Antibody Fv variants against a Mycobacteriales tail assembly chaperone

A helical glutamate, ringed by polar and charged groups of the antibody heavy chain, was the most distinctive residue of the modelled site on the target, a tail assembly chaperone from Mycobacteriales. All structures and binding effects described here were predicted by computation, and none was measured.

Target sequence: MTEKFHYTVGKKKITLPRFGNLPFGVIRKIRKLDEVEQLFTLFELVLDNDPDTLAIIDTMEQEAVQELIVAWQKDSGVTVGESEESADS

Starting Fv: VH: EVQLVQSGAEVKKPGSSVKVSCKASGYISYLSVISWVRQAPGQGLEWMGEITLGSGRTYYAQKFQGRVTITADESTSTAYMELSSLRSEDTAVYYCARVSFLLLYFDYWGQGTLVTVSS VL: NFMLTQPHSVSESPGKTVTISCTRSSGNVGSGFIQWYQQRPGSAPTTVIYRAIYRFSGVPDRFSGSIDSSSNSASLTISGLKTEDEADYYCQSYDFSERYAVFGGGTKLTVL

The predicted pose of the binder on its target:
Amino acid sequence: MTEKFHYTVGKKKITLPRFGNLPFGVIRKIRKLDEVEQLFTLFELVLDNDPDTLAIIDTMEQEAVQELIVAWQKDSGVTVGESEESADS
Amino acid sequence: EVQLVQSGAEVKKPGSSVKVSCKASGYISYLSVISWVRQAPGQGLEWMGEITLGSGRTYYAQKFQGRVTITADESTSTAYMELSSLRSEDTAVYYCARVSFLLLYFDYWGQGTLVTVSS
Amino acid sequence: NFMLTQPHSVSESPGKTVTISCTRSSGNVGSGFIQWYQQRPGSAPTTVIYRAIYRFSGVPDRFSGSIDSSSNSASLTISGLKTEDEADYYCQSYDFSERYAVFGGGTKLTVL
């Protein structure tokens, strides 16, 4: 089935779709926004039906959100079938 | 929109170092990434490394690891690329370019800085 | 690490259509993380296509991009060729494991 991106924030885990699999509609909606607005809008679009995950991200400091995004982008090269436990770093 | 203005051409001797500046203006944020790409005469584009302005986080191409240092001054939106132990094959035009942090493409390019390494 | 392979040169007459290919040696091109840049002689590169299919601001609609997952390649298509399109064209992607940009070798387009 569709692989997900798993990430740990403090003691909590969050789940996002793989960065490389973001739908056309998400990209089309954010591509002309400034970088900061792109960041907020990206999470709002991706987590529209997952307010609990969005709430966790809302607690993160600015640099931690940057690290989350870098990790999310890096994961796009990971092969299908990696477990959630192996995504810790 | 965004403009990247680089420092002027330089002529250097083998074994020396060069430091090229890239001042970004316009719609620049703490998320903005400045990448460095060089092009030797008659050759293709070769990525060297990048820096995120707000965090100062850097990534370097393996080929240049140990010889390249990329720094930034967020207050002036200026990135710097320093290449040490210069050789004749380092003669190239050095470009800076902004990378969209989320969309991961080079959207704006500097004008280029010619660095000539000769005896 | 992966490579992006482009034809060394292509040529075509004004008014015609040309396609420049960019084949990824390993990993999946289907993610759409392929960009295209134009470089006219003596000039800095400029951005043409990002994320495989989107035109950058100011780029004419006769430039288009596409993905072919079966051949693990991307293509830049230029219709209605003009003499001003004569340039070198580079594809580019990222190695996400190291946030490492990869360029194709470039394709010289000649408009005859």
């Amino acid at each position: 089935m569709t692989e997900k991106f798993h990430y740990t924030v403090g003691k909590k885990k969050i789940t996002l779709p793989r960065f490389g699999n973001l739908p056309f509609g998400v990209i089309r909606k954010i591509r002309k926004l400034d970088e900061v607005e792109q960041l907020f809008t990206l999470f709002e679009l991706v987590l529209d039906n997952d307010p609990d995950t969005l709430a966790i991200i809302d607690t993160m400091e600015q640099e931690a959100v940057q690290e989350l995004i870098v990790a999310w982008q890096k994961d796009s090269g990971v092969t299908v079938g990696e477990s959630e436990e192996s995504a810790d770093s | 929109e965004v403009q990247l203005v680089q420092s002027g051409a330089e002529v250097k001797k083998p074994g020396s170092s060069v430091k090229v500046s890239c001042k970004a203006s316009g719609y620049i944020s703490y998320l903005s990434v400045i990448s460095w790409v060089r092009q030797a005469p008659g050759q293709g584009l070769e990525w060297m490394g990048e820096i995120t302005l707000g965090s100062g986080r850097t990534y370097y191409a393996q080929k240049f690891q140990g010889r390249v240092t990329i720094t930034a001054d967020e207050s002036t939106s200026t990135a710097y690329m320093e290449l040490s132990s210069l050789r004749s094959e380092d003669t190239a035009v050095y470009y800076c370019a902004r990378v969209s942090f989320l969309l991961l493409y080079f959207d704006y390019w500097g004008q280029g800085t010619l660095v000539t390494v000769s005896s | 690490n992966f490579m992006l392979t482009q034809p060394h040169s292509v040529s075509e007459s004004p008014g015609k259509t040309v396609t420049i290919s960019c084949t990824r040696s390993s990993g999946n091109v289907g993610s759409g993380f392929i960009q295209w840049y134009q470089q006219r002689p003596g000039s800095a590169p400029t951005t043409v296509i990002y994320r495989a299919i989107y035109r950058f601001s100011g780029v004419p609609d006769r430039f288009s991009g596409s993905i072919d997952s079966s051949s693990n390649s991307a293509s830049l298509t230029i219709s209605g060729l003009k003499t001003e399109d004569e340039a070198d064209y580079y594809c580019q992607s990222y190695d996400f494991s190291e946030r490492y940009a990869v360029f194709g070798g470039g394709t010289k387009l000649t408009v005859l």

Numbering is sequential along each chain. Antibody residues are marked heavy-chain or light-chain, and all others belong to the target. In the starting design, that glutamate, E35, formed hydrogen bonds with heavy-chain S29 and S32 and a salt bridge with heavy-chain R98. Heavy-chain F101, L102, L103 and L104, in CDR-H3, lay against the target's helices, while the light chain reached F19, F24, I27, R31 and Q73.

The first mutant changed Y to D at light-chain position 50, and its predicted affinity was lower than that of the starting design. This framework tyrosine had rested against R31 and formed a hydrogen bond with it. Aspartate can pair with arginine, but it is much shorter and offers no ring for the arginine to lie on, which may account for the loss. The mutant could not be placed reliably on the target, and tyrosine was kept.

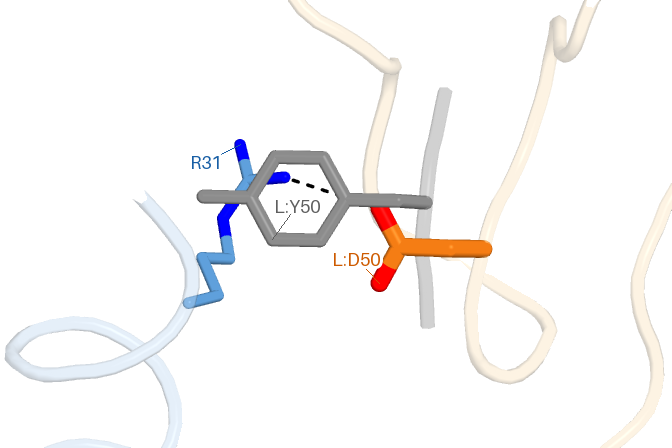
Y to D at light-chain position 50 beside R31, with the old side chain in gray, the new one in orange and the target in blue. Throughout, dashed lines are the polar contacts of just the one model drawn; the text goes by what most predictions agree on, which may be fewer bonds.

Changing F to D at light-chain position 96 was predicted to weaken binding greatly. The phenylalanine, in CDR-L3, had packed against Q73, whereas the aspartate mutant had no dependable binding geometry. A small charged group probably gave up nonpolar contact while adding a cost for shedding water at the interface. The change was dropped.

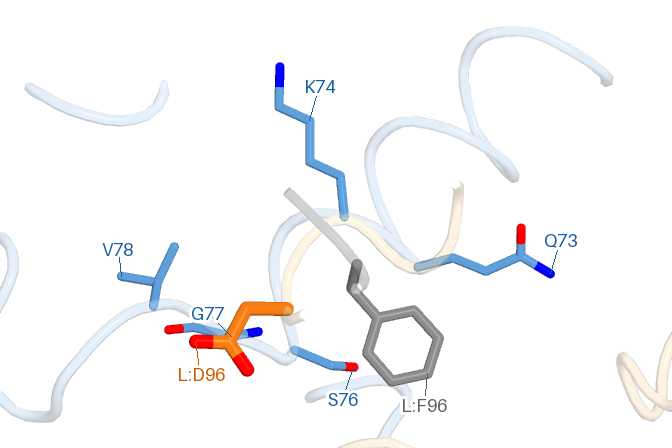
F to D at light-chain position 96, overlaid on the earlier design's pose, with Q73, K74, S76 and G77.

Predicted affinity was also far lower with L to Y at heavy-chain position 102. This CDR-H3 leucine had sat among Q38, L39, L42 and I69, a mostly aliphatic patch. The position of the tyrosine could not be established, but its longer, rigid ring and polar hydroxyl seemed poorly suited to that space. Leucine was retained.

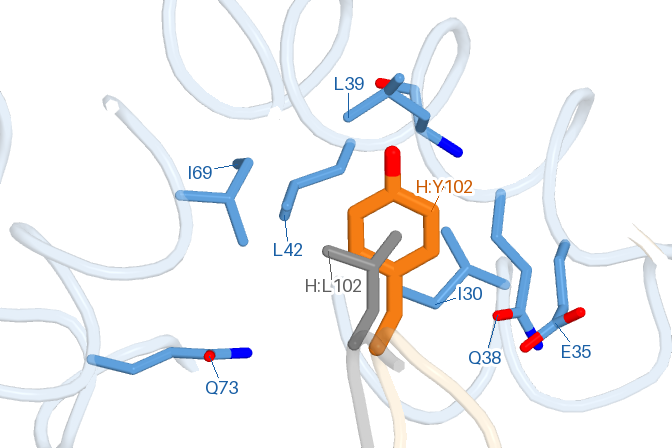
L to Y at heavy-chain position 102, overlaid on the earlier design's pose, among Q38, L39, L42 and I69.

With R to Y at heavy-chain position 98, predicted binding was sharply reduced. The arginine, at the base of CDR-H3, had supplied the salt bridge to E35, and no trustworthy complex emerged for the mutant. Tyrosine can donate a hydrogen bond but cannot balance a negative charge, so the enclosed glutamate probably needed a positive partner. Arginine stayed in place.

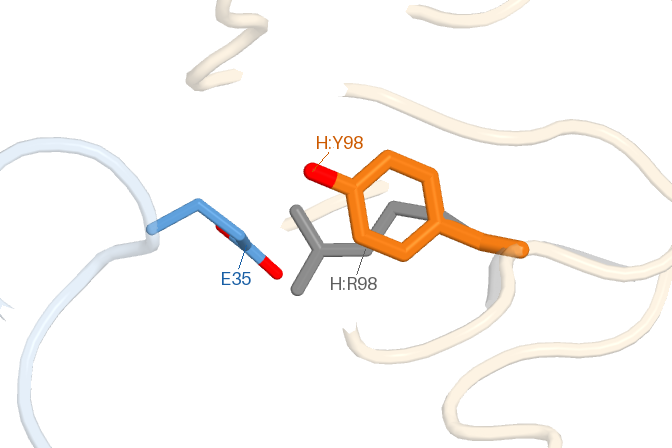
R to Y at heavy-chain position 98, shown with E35.

The next mutant, F to E at light-chain position 33, had lower predicted affinity. The original CDR-L1 ring had met F19, in a target loop, in an aromatic contact. The mutant's contacts were uncertain, although a carboxylate would be expected to make a poor neighbour for that hydrophobic ring. The starting Fv remained the best design so far.

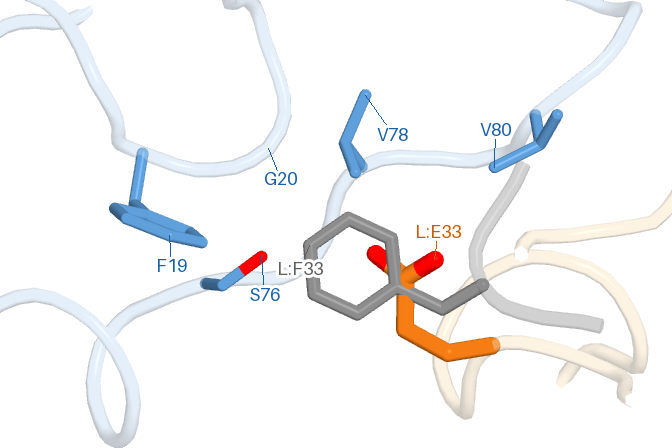
F to E at light-chain position 33, with F19, G20, S76, V78 and V80.

Replacing Y with F at heavy-chain position 30 left predicted binding essentially unchanged. The CDR-H1 tyrosine had touched V36, Q62 and Q66, and phenylalanine preserved the contacts with V36 and Q62. The hydroxyl and this residue's packing against Q66 therefore appeared to add little. The change was not carried forward.

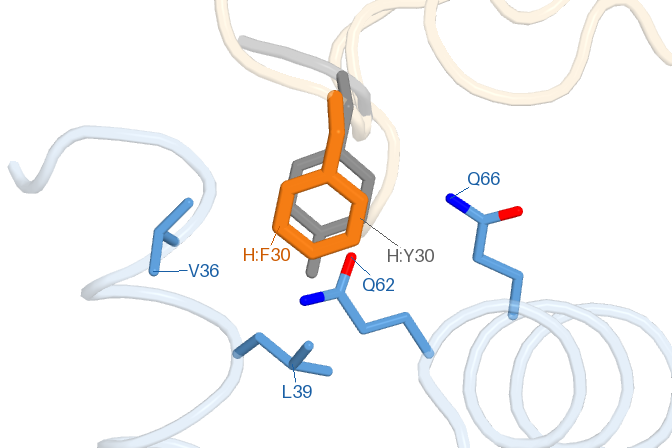
Y to F at heavy-chain position 30, near V36, L39, Q62 and Q66.

A change of L to Y at heavy-chain position 103 gave much lower predicted affinity. Leucine at this CDR-H3 position had lain against I27 and R31, and the tyrosine mutant did not settle into a credible pose. As at the preceding position, the helical surface may have accommodated a branched aliphatic group more easily than a large ring with a polar tip. Leucine was kept.

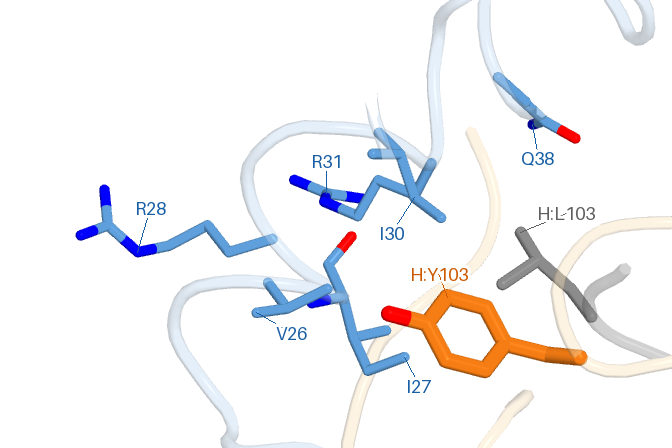
L to Y at heavy-chain position 103, overlaid on the earlier design's pose, with I27, I30, R31 and Q38.

Changing Y to F at light-chain position 54 was predicted to strengthen binding. Both rings, in CDR-L2, packed against F24, I27 and R31, and the mutant gained a backbone hydrogen bond between light-chain R55 and R31. Removing the hydroxyl may have eased burial beside the nonpolar F24 and I27, or let the loop sit closer to the helix. This mutant became the best design so far and the parent of the next.

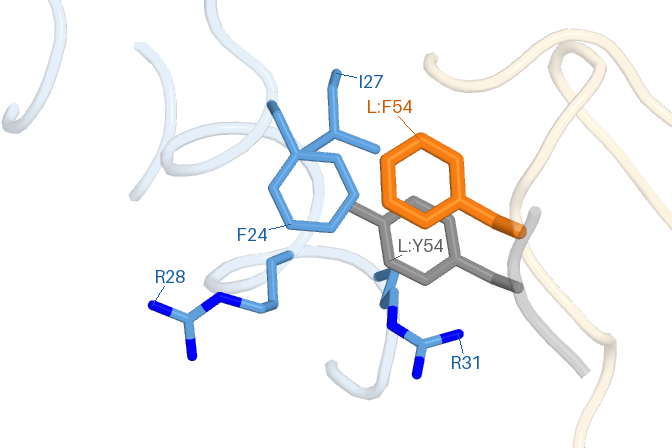
Y to F at light-chain position 54, beside F24, I27, R28 and R31.

On that background, Y to V at heavy-chain position 27 made little difference to predicted affinity. Valine touched D34, as the CDR-H1 tyrosine had, although the antibody shifted on the target. A large aromatic side chain was apparently unnecessary for this contact, but valine offered no advantage and was not adopted.

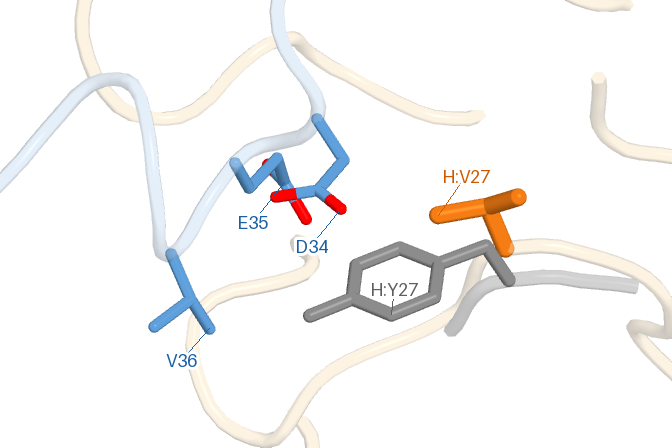
Y to V at heavy-chain position 27, with D34, E35 and V36.

Predicted binding was likewise about the same with Y to R at heavy-chain position 27. Arginine maintained the packing against D34 and added a salt bridge to it, while the pose moved and light-chain F54 reached R28. The new ion pair may have only repaid the cost of removing water from its charges, as often happens at exposed positions. Tyrosine was again retained.

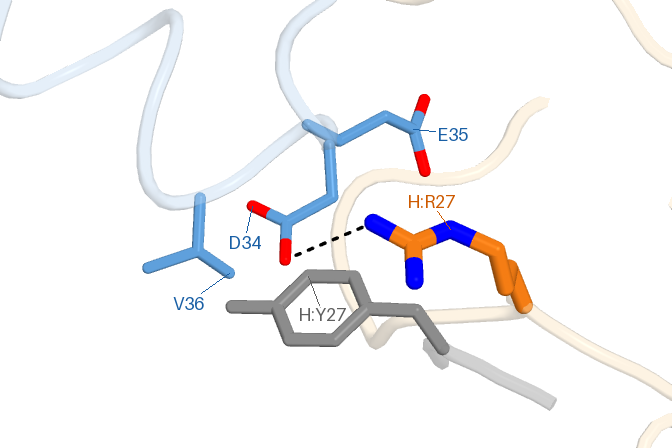
Y to R at heavy-chain position 27, with D34, E35 and V36.

The mutant with T to L at heavy-chain position 52 had higher predicted affinity. Threonine in this CDR-H2 position had only grazed Q66, whereas leucine packed against it. As the antibody repositioned, heavy-chain S55 gained a backbone hydrogen bond with Q66, light-chain F54 met R28, and the backbone bond between light-chain R55 and R31 was lost. The longer nonpolar side chain plausibly filled a gap over Q66, though the wider rearrangement could also have contributed. The change was carried forward alongside light-chain F54.

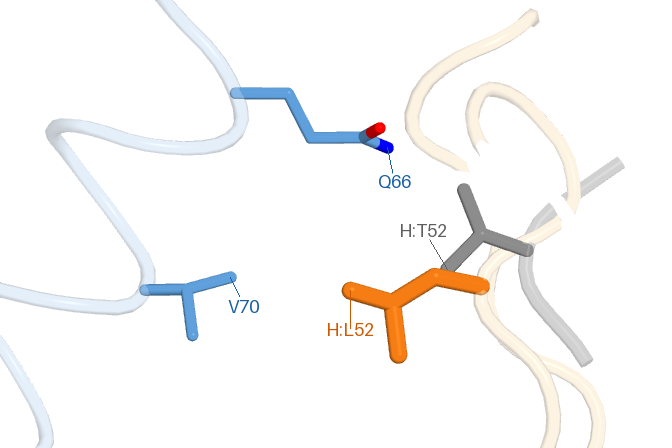
T to L at heavy-chain position 52, next to Q66 and V70.

With S to L at heavy-chain position 55, predicted binding was improved further. The serine, also in CDR-H2, had made side-chain and backbone hydrogen bonds with Q66, and leucine instead lay across E63, Q66 and E67. Heavy-chain Y30 and L31 gained packing against Q66, while heavy-chain Y30 lost a backbone hydrogen bond to it and heavy-chain Y27 left D34. Glutamate and glutamine have methylene stems beneath their polar ends, and covering these probably outweighed the lost bonds. This mutant became the best design so far.

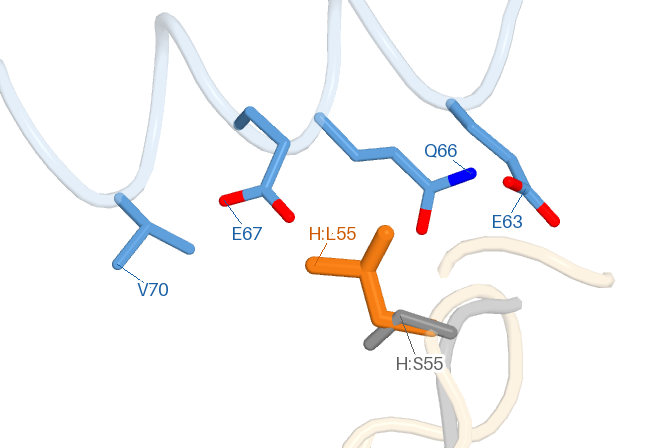
S to L at heavy-chain position 55, with E63, Q66, E67 and V70.

Changing F to L at light-chain position 96 raised predicted affinity. By this stage the phenylalanine contacted both Q73 and S76. Leucine kept only the S76 contact, but elsewhere heavy-chain Y27 returned to D34 and heavy-chain Y30 packed against V36. Taken with the earlier aspartate mutant, this suggested a preference for a nonpolar side chain that need not be aromatic. The local contacts alone did not explain the gain, which may have come from better seating of the heavy chain. Leucine was incorporated into the best design so far.

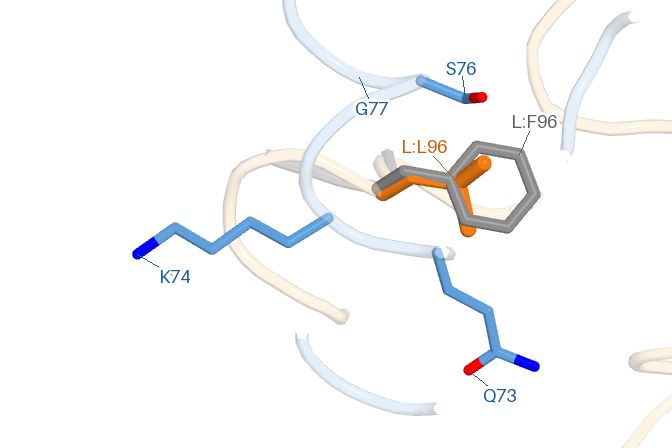
F to L at light-chain position 96, near Q73, K74, S76 and G77.

A change of L to N at heavy-chain position 104 left predicted affinity roughly where it was. The CDR-H3 leucine had rested on Q73, while asparagine only brushed F19 and Q73, and light-chain L96 lost its contact with S76. Close packing at heavy-chain position 104 thus seemed dispensable. The change was not kept.

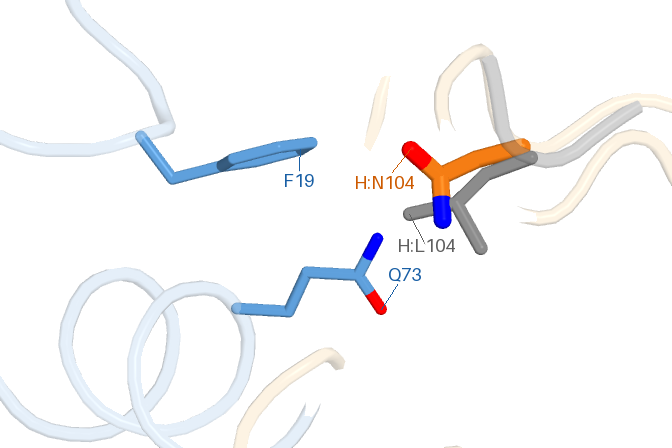
L to N at heavy-chain position 104, shown with F19 and Q73.

Replacing R with T at heavy-chain position 57 was predicted to have little effect on binding. The CDR-H2 arginine had formed a salt bridge with E67, and threonine made no lasting contact with the target. This ion pair appeared to contribute much less than the one at E35, perhaps because it was more open to water. The best design so far kept its arginine.

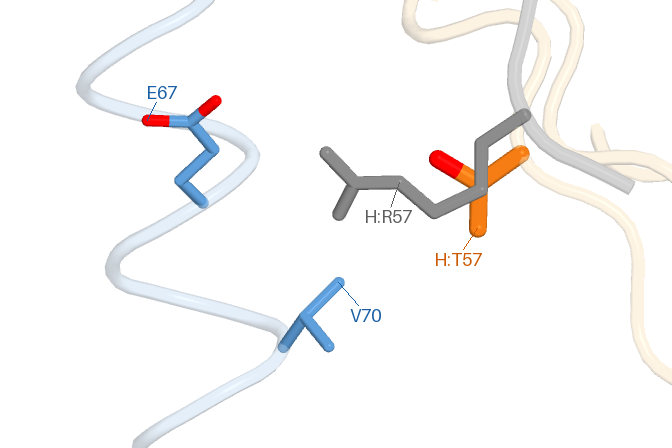
R to T at heavy-chain position 57, beside E67 and V70.

For N to Y at light-chain position 28, predicted binding was effectively unchanged. Neither side chain at this CDR-L1 position engaged the target consistently, so the added aromatic surface presumably had nothing to cover. Asparagine was retained.

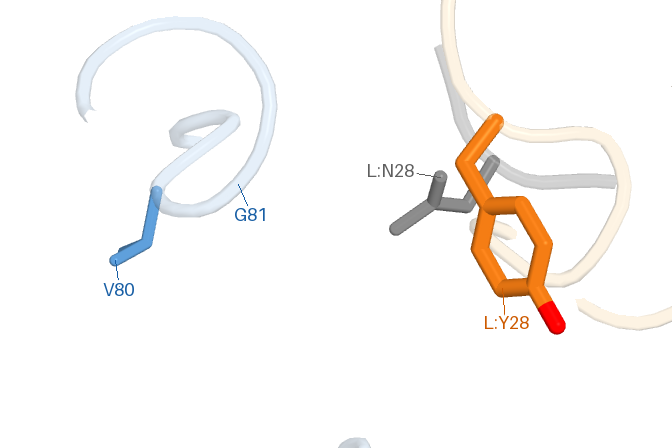
N to Y at light-chain position 28, with V80 and G81.

The best design overall combined Y to F at light-chain position 54, T to L at heavy-chain position 52, S to L at heavy-chain position 55 and F to L at light-chain position 96. Its predicted affinity was far higher than that of the starting design, and its interface was modelled with confidence.

Final Fv: VH: EVQLVQSGAEVKKPGSSVKVSCKASGYISYLSVISWVRQAPGQGLEWMGEILLGLGRTYYAQKFQGRVTITADESTSTAYMELSSLRSEDTAVYYCARVSFLLLYFDYWGQGTLVTVSS VL: NFMLTQPHSVSESPGKTVTISCTRSSGNVGSGFIQWYQQRPGSAPTTVIYRAIFRFSGVPDRFSGSIDSSSNSASLTISGLKTEDEADYYCQSYDLSERYAVFGGGTKLTVL

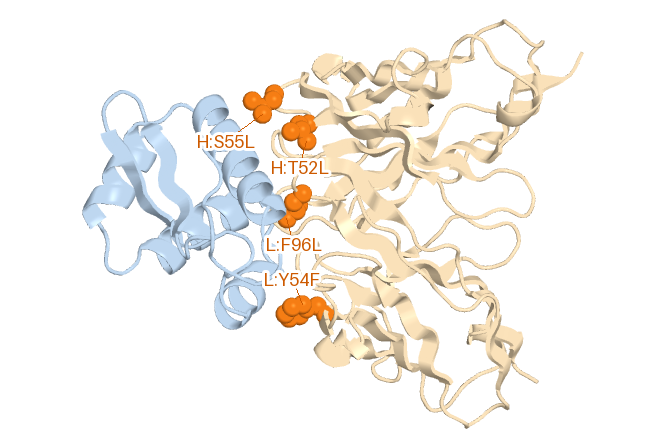
The whole final complex, with the target in pale blue, the antibody in pale orange and the side chains that differ from the start as orange spheres.

Overall, the predictions favored a largely nonpolar binding surface with a positive partner for E35, supplied by heavy-chain R98. They favored leucine at heavy-chain position 102, against Q38, L39, L42 and I69, and at heavy-chain position 103, against I27, I30 and R31. Leucine was also preferred to small hydroxyl-bearing residues at heavy-chain positions 52 and 55, even though the helix face around Q66 was polar. In the light chain, the preferred residues were F33 against target F19, Y50 against target R31, F54 against target F24 and I27, and L96 beside target S76.

The changes to avoid, by the same predictions, were acidic residues at light-chain positions 33, 50 and 96 and tyrosine at heavy-chain positions 98, 102 and 103. Heavy-chain positions 27, 30, 57 and 104 and light-chain position 28 tolerated the replacements tried without benefit. Adding a salt bridge at D34 or removing one at E67 mattered little, and predicted binding gained most from nonpolar side chains of suitable size, with the charge pairing at E35 left intact.